# Substitutions in a nanobody directed at PqqD

The target was pyrroloquinoline quinone biosynthesis protein D (PqqD) from Hyphomicrobiales. Its site comprised strands, the adjoining loops and a helical surface bearing both hydrophobic and charged side chains. The binder was a 125-residue nanobody.

Target sequence: METSAKPRLPRGVKLRHDDVRQRWTLLAPERIFEVDGTAAAVLQLCDGERDLGRIVAELAARYNAPPAMIEKDVVAMLGDLEAKRVLDL

Starting nanobody: DVQLVESGGGLVNPGGSLRLSCAASGRTFSTYTMGWFRQAPGKEREFVVAISWSGSIQDAVSLEGRFTISRDNAKNTVYLQINSLRPEDTAVYYCASVFFRPRVGSYTEDDFDYWGQGTLVTVSS

Here is the predicted structure of the unmutated complex.
């Protein structure tokens, strides 16, 4: 994945939080994915305006860690979701 | 590094309840995802429940409603409340943690980097 990519959720795909059950789901046409709180944090930054570098930098600040500690896992998740057609790069 | 120590296991009657604790030491507990797994005799270790640093919860679909996780960041401790215990809940229960592992779908043991030694829960039959 290029660092210049600007990930976004495609039309019809949305991230939802159930405040009562404290759970996140990614809703797509005829598909539902349970996501953890860390994946939700990544997806909340996938707005089509932030590139990968910015996403990683903001997450690194939030998790109080160097960007290198999280970048591989961010890239892996975004690539998996792109392959499933629930994320545009 | 993170070190995890479980406690609270023991022998319980069916229908009873038990609260397990996992004390974490080391840096940055409050930013880690914490989880519980279990391993029954002769079976693979299976995911039970996890809680992210923000308090978001994921649990195994087959166990929904009987297993409740919580965390106390001031005490660096995560808890597992087990209700309506059944003989099939007999297992060694493991606390696990990982710093940053965004997950879509169910957790597996490969998603976690740090593990406790486990605490045995036996439900009489």

All structures and binding outcomes were computed, and none was measured. Residues are numbered sequentially along each chain, not by an antibody scheme. Every substitution was in the binder, and each mutant was compared with the template, the best design up to that point.

## 1. Phe100→Leu

Phe100 in CDR3 packed against target Thr38, Tyr63, Ile70, Asp73 and Val74. Set against the template, the mutant showed inferior predicted binding and was discarded. Leucine retained only Tyr63 and Ile70, and binder Trp53 exchanged its hydrogen bond to target Tyr63 for one to Thr38. The smaller side chain probably underfilled this pocket among the helices.

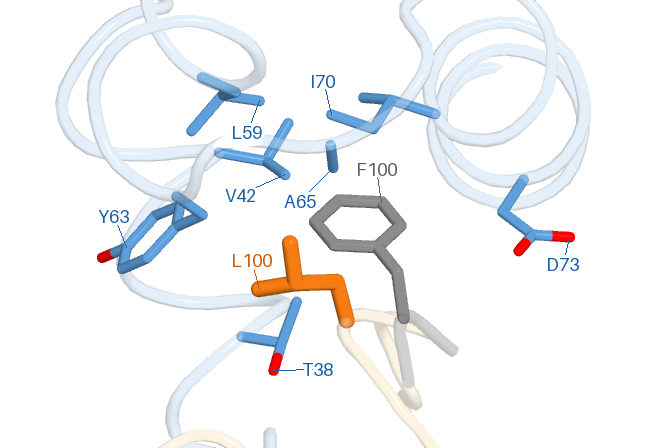
Phe100→Leu near target Thr38, Tyr63, Ile70 and Asp73, with the old side chain gray, the new one orange and target residues blue. These views use one predicted model apiece and draw its polar contacts as dashes; only those that persist from model to model count as bonds in the text.

## 2. Arg101→Trp

Arg101 in CDR3 formed a salt bridge with target Asp73. The mutant was predicted to bind far less tightly than the template. It could not be placed on the target with confidence, so its contacts were unknown. Loss of the charge pair, the bulk of the indole, or both may have been responsible.

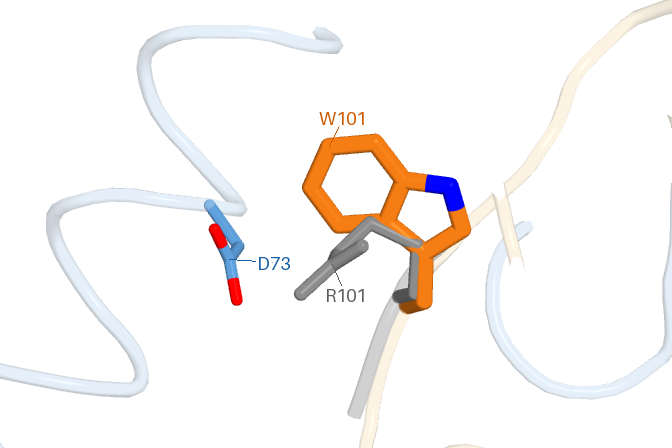
Arg101→Trp with target Asp73.

## 3. Ser52→Asp

Ser52 in CDR2 grazed target Gly37. Predicted engagement with the target remained steady, and serine was kept. Aspartate hydrogen-bonded to the Gly37 backbone but lay near the like charge of target Asp36, and the two effects may have cancelled.

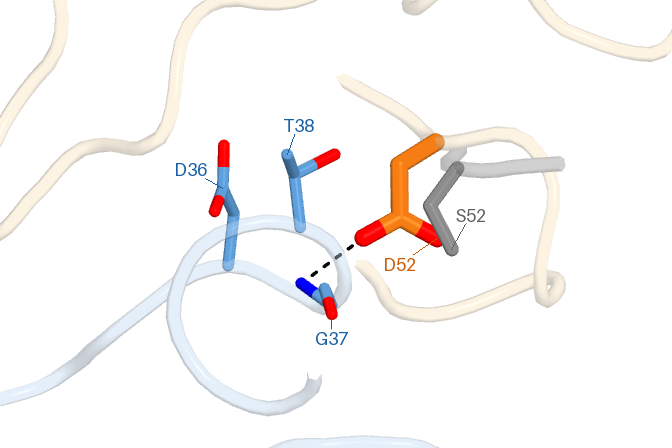
Ser52→Asp beside target Asp36, Gly37 and Thr38.

## 4. Ser52→Tyr + Phe100→Ile + Arg103→Tyr + Tyr107→Asn

Ser52 lay by target Gly37 and Phe100 filled the helical pocket, while Arg103 and Tyr107 of CDR3 both packed against and hydrogen-bonded to target Asp36. Applied to the template, the set strongly disfavored predicted binding. No reliable complex emerged. Removing the Phe100 ring again was a plausible contributor, but no substitution was isolated.

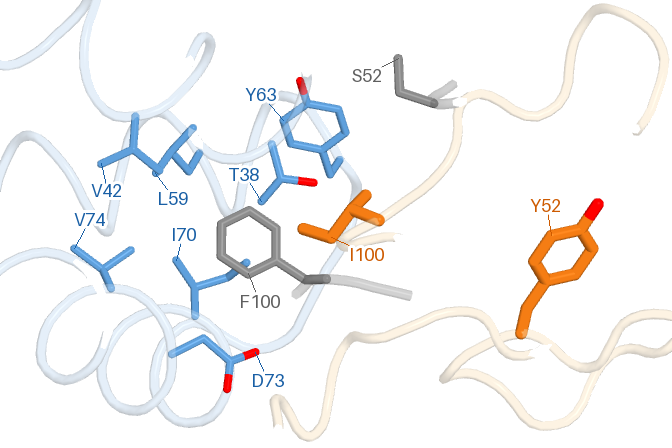
Phe100→Ile and Ser52→Tyr with target Thr38, Tyr63, Ile70 and Val74.

## 5. Asp59→Leu

Asp59 in CDR2 formed a salt bridge with target Arg23. With leucine introduced, computed affinity held steady, and the template was unchanged. Leu59 made little contact with Arg23, but binder Glu64 took over the salt bridge, which may have compensated.

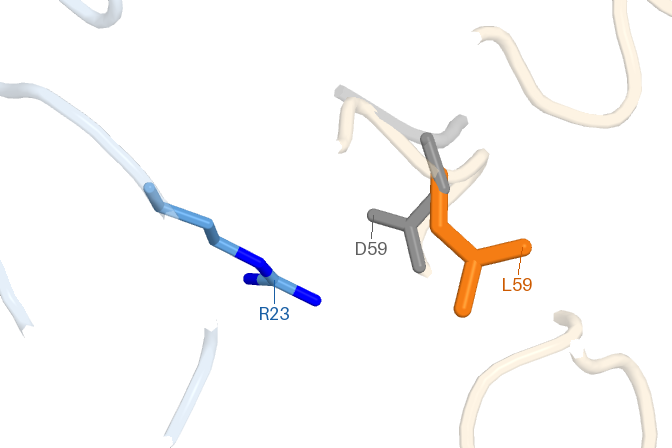
Asp59→Leu with target Arg23.

## 6. Arg103→Lys

Arg103 packed against target Asp36 and hydrogen-bonded to it through its own main chain. The mutant's predicted binding was superior, and it became the template. Lysine preserved both the positive charge and these interactions, so the contacts did not explain the gain.

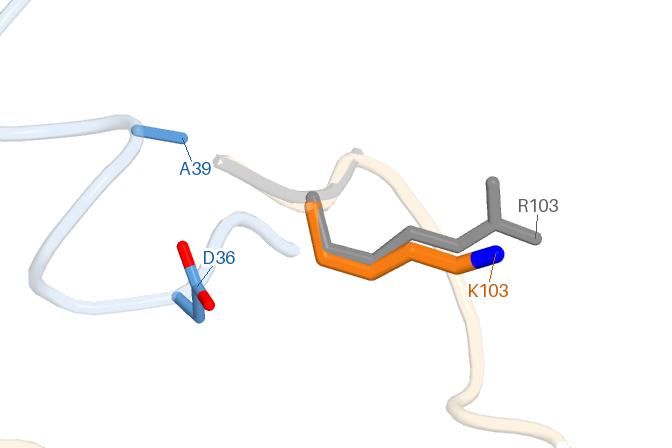
Arg103→Lys near target Asp36 and Ala39.

## 7. Thr33→Ala + Ser52→Lys + Ser56→Asn + Ile57→Val

Thr33 in CDR1 lightly touched target Thr38. In CDR2, Ser52 and Ser56 skimmed the surface around target Gly37, and Ile57 was backbone-bonded to target Gln22. This mutant was expected to bind much less tightly than the template. Lys52 packed against Asp36, but Ala33 had no stable contact, Asn56 only brushed target Trp24, and Val57 lost the backbone bond. Binder Trp53 also released target Arg62 and its hydrogen bond to Tyr63, suggesting that CDR2 had shifted.

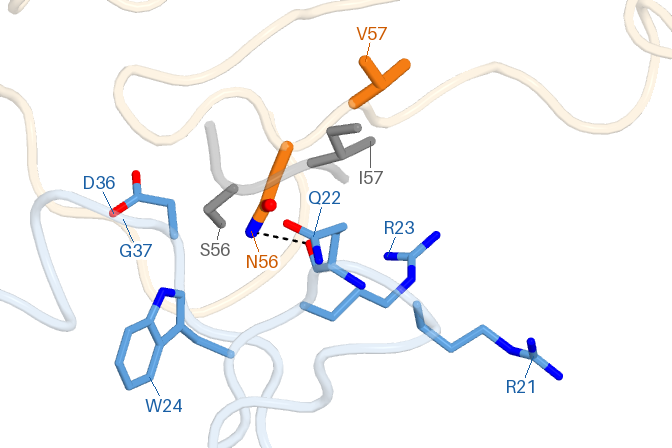
Ser56→Asn and Ile57→Val near target Gln22, Arg23 and Trp24.

## 8. Ser56→Asp + Ile57→Leu + Asp59→Thr + Gly105→Ala

Ser56 made glancing contacts, Asp59 paired with target Arg23, and Ile57 and Gly105 (CDR3) were backbone-bonded to target Gln22 and Glu34, respectively. Predicted engagement faded, and the set was dropped. Both backbone bonds survived, Asp56 hydrogen-bonded to target His17 and Trp24, and Thr59 to Arg23, which also paired with binder Glu64. The contacts offered no clear cause, and the added hydrogen bonds did not guarantee a better result.

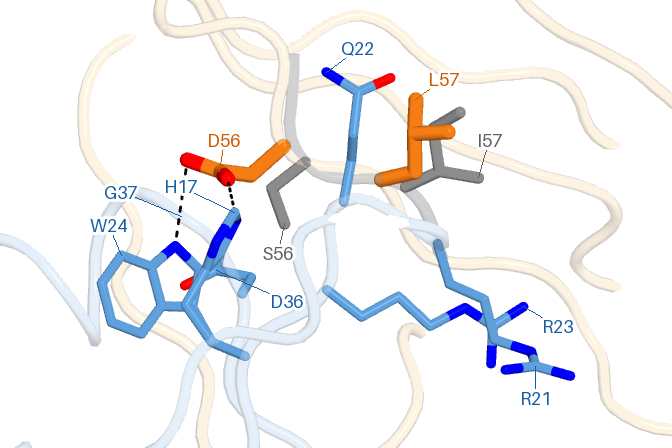
Ser56→Asp and Ile57→Leu near target His17, Gln22 and Trp24.

## 9. Gln58→Trp

Gln58 in CDR2 rested against target Glu34 and Asp36. The substitution heavily disfavored computed binding. Tryptophan packed against target Arg23, Glu34 and Val35 but left Asp36. A large, rigid ring was probably ill suited to this charged patch.

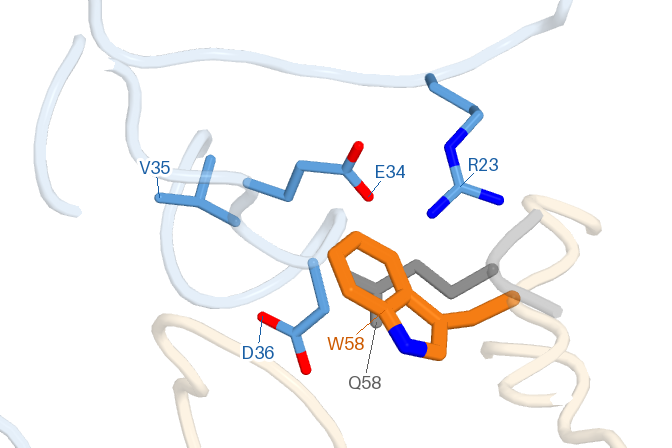
Gln58→Trp with target Arg23, Glu34, Val35 and Asp36.

## 10. Gly55→Met + Ile57→Thr + Gln58→Val + Asp59→Glu

These CDR2 residues ran from target Gln22, grazed by Gly55 and backbone-bonded by Ile57, to Glu34 and Asp36 (contacted by Gln58) and Arg23 (by Asp59). With the set introduced, predicted affinity fell. The backbone bond and salt bridge persisted, and Met55 added little. Val58 no longer packed against Glu34, nor binder Lys103 against Asp36. Losing the amide at 58 may have mattered, although this was not tested alone.

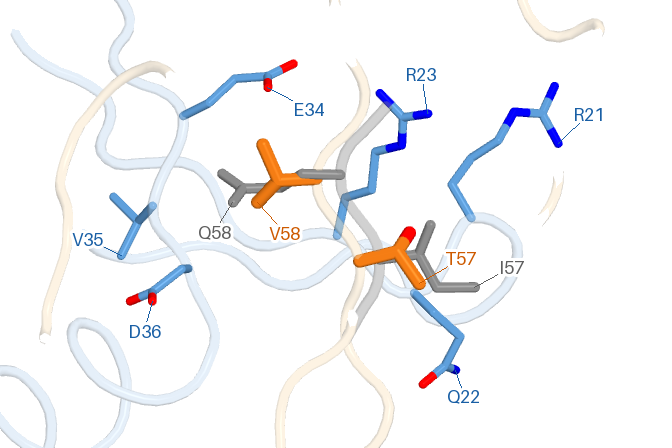
Gln58→Val and Ile57→Thr near target Gln22, Glu34 and Asp36.

## 11. Ile57→Thr

Ile57 held target Gln22 through a backbone hydrogen bond. In predicted binding, the mutant was indistinguishable from the template and was not adopted. Threonine kept the bond, as befits a main-chain contact. The previous mutant's loss therefore probably involved its other substitutions.

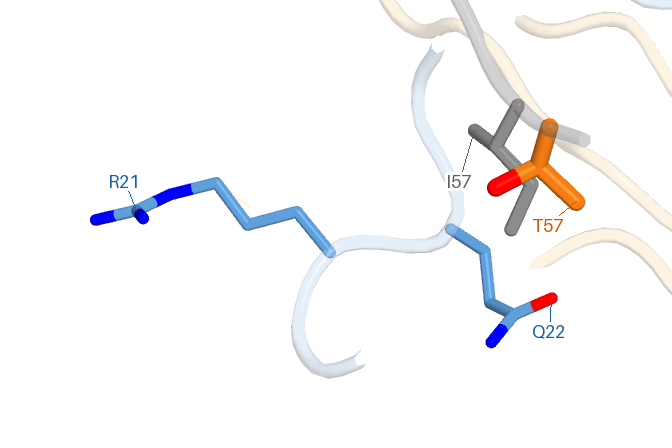
Ile57→Thr beside target Arg21 and Gln22.

## 12. Thr33→Val

Thr33 made only slight contact with target Thr38. Taken alone, the substitution was predicted to loosen binding greatly. Valine grazed target Asp36 and Thr38. Elsewhere, binder Gln58 lost its packing against Asp36, while binder Ser56 gained a hydrogen bond to target Trp24. Because valine resembles threonine in shape, the missing hydroxyl was the likely cause, consistent with the result for the Ala33-containing mutant.

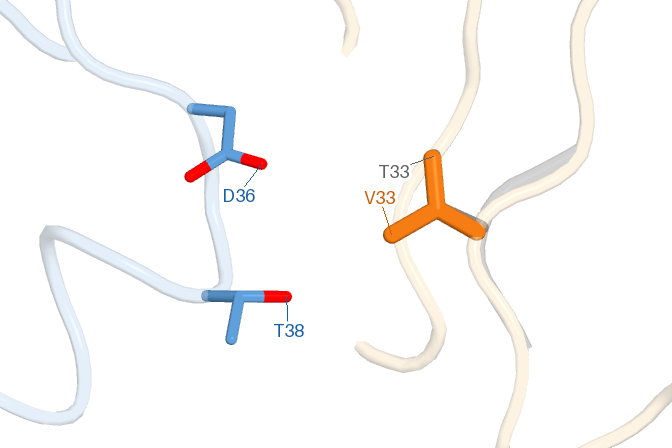
Thr33→Val with target Asp36 and Thr38.

## 13. Ser54→Asp

Ser54 in CDR2 lay at the edge of contact with target Gly37. Predicted engagement intensified, and this mutant became the template, retaining Lys103. Aspartate hydrogen-bonded to target Trp24, presumably accepting from the indole NH. Binder Ser52 and Trp53 gained bonds to the target's backbone at Gly37, and Gln58 at Val35, suggesting that the whole loop was better seated.

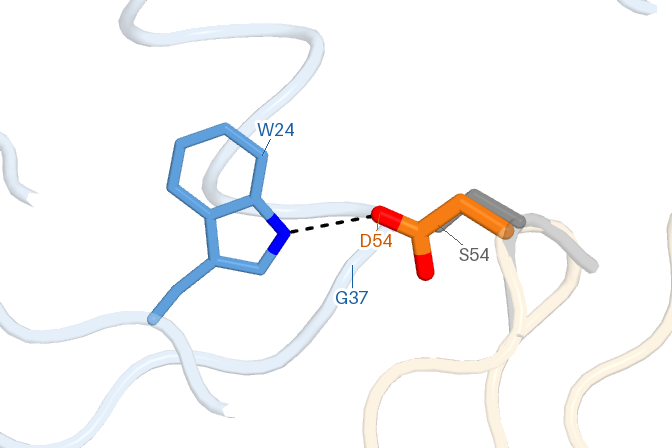
Ser54→Asp with target Trp24 and Gly37.

## 14. Gln58→Asn

Gln58 now hydrogen-bonded to the backbone of target Val35 and packed against Asp36. The substitution was binding-neutral in the prediction and was set aside. Asparagine kept both interactions, although binder Ile57 lost a backbone bond to target Arg23. The shorter amide apparently sufficed.

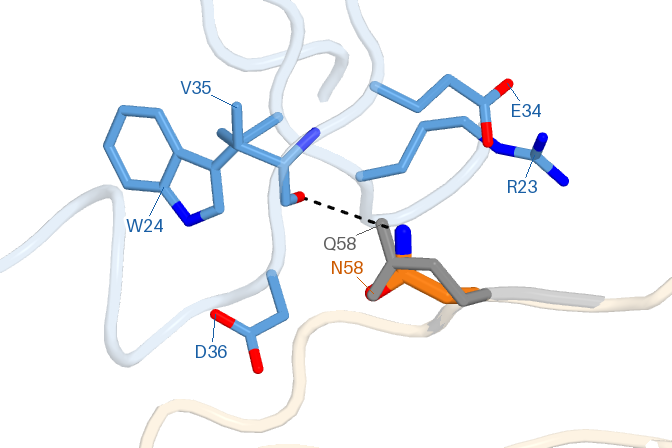
Gln58→Asn near target Arg23, Val35 and Asp36.

## 15. Thr31→Asn

Thr31 in CDR1 packed against target Tyr63. With asparagine introduced, modelled affinity was essentially unchanged, and threonine was retained. Asn31 kept the packing and added a hydrogen bond to the Tyr63 backbone, perhaps offset by loss of the bond between binder Gln58 and target Val35.

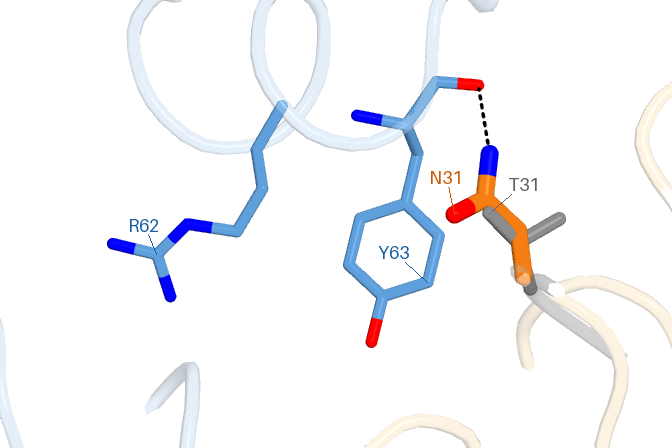
Thr31→Asn beside target Arg62 and Tyr63.

## 16. Ser52→Leu + Ser56→Asn + Val104→Leu + Gly105→Phe

Both serines hydrogen-bonded to the backbone of target Gly37. In CDR3, Val104 packed against target Phe33, Val35 and Leu81, and Gly105 was backbone-bonded to target Glu34. The mutant's predicted binding was far inferior to the template's. Phe105 reached target Phe33 and Lys84, but Leu104 left Phe33, and the bonds to Gly37 and Glu34 disappeared. Binder Asp54 and Ile57 also lost their bonds to target Trp24 and Gln22. Larger side chains probably held both loops away from the target's backbone.

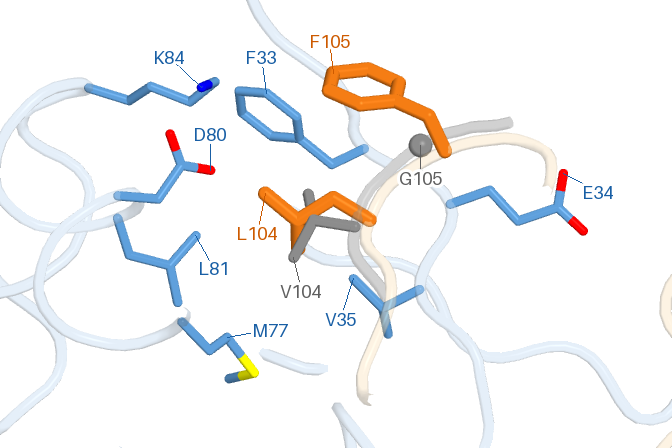
Val104→Leu and Gly105→Phe near target Phe33, Glu34, Leu81 and Lys84.

## 17. Gly55→Arg + Gln58→Asn + Phe99→Val + Tyr107→Phe

Gly55 grazed target Gln22, and Gln58 contacted target Val35 and Asp36. Phe99 in CDR3 packed against target Tyr63, Ala65 and Met69, and Tyr107 hydrogen-bonded to Asp36. The mutant was predicted to bind more tightly than the template and replaced it. Arg55 remained peripheral, Asn58 hydrogen-bonded to target Glu34, Val99 kept only Met69, and Phe107 packed against Asp36 without a hydrogen bond. Binder Phe100 gained packing against target Val42 and Leu59, and binder Thr28 against Asn64. A smaller residue at 99 may have let Phe100 settle deeper, but no single substitution could be credited, and Asn58 alone had been neutral.

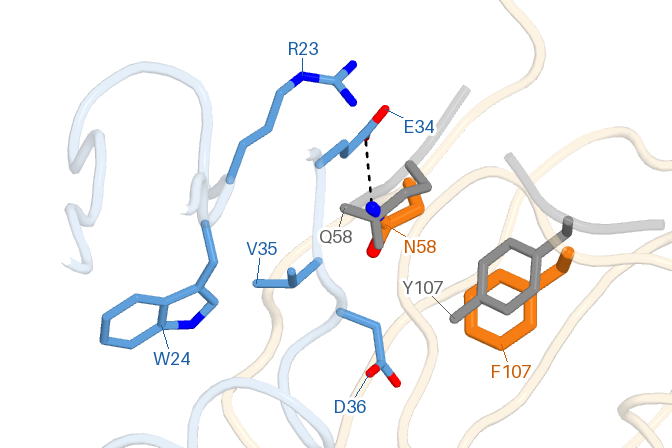
Gln58→Asn and Tyr107→Phe near target Glu34, Val35 and Asp36.

## Final design and preferences of the site

The best design carried Ser54→Asp + Gly55→Arg + Gln58→Asn + Phe99→Val + Arg103→Lys + Tyr107→Phe. Its interface was confidently modelled, and its predicted binding far exceeded that of the starting nanobody.

Final sequence: DVQLVESGGGLVNPGGSLRLSCAASGRTFSTYTMGWFRQAPGKEREFVVAISWDRSINDAVSLEGRFTISRDNAKNTVYLQINSLRPEDTAVYYCASVVFRPKVGSFTEDDFDYWGQGTLVTVSS

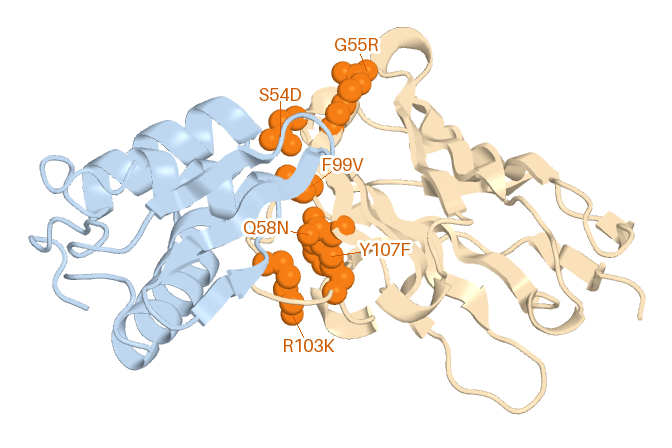
The final complex, with the target pale blue, the binder pale orange and side chains differing from the start shown as orange spheres.

In CDR3, the predictions favored phenylalanine at 100 for the pocket around target Tyr63, Ile70 and Val74, arginine at 101 opposite target Asp73, and lysine over arginine at 103. Binder Pro102 and Val104 supplied hydrophobic packing around target Met77, while the main chain at 103 and 105 bonded to target Asp36 and Glu34. Neither the ring at 99 nor the hydroxyl at 107 was required in the final combination.

In CDR1 and CDR2, they favored threonine at 33, which in the final model hydrogen-bonded to target Thr38, aspartate at 54 for target Trp24, and an amide at 58. Binder Trp53 lay against target Tyr63, flanked by small polar residues at 52 and 56 that bonded to target Gly37. Positions 31, 57 and 59 each tolerated a substitution.

The predictions disfavored leucine at 100, tryptophan at 58 or 101, and loss of the hydroxyl at 33. Larger residues at 52, 56 and 105 also warranted caution, although that evidence came only from combined substitutions.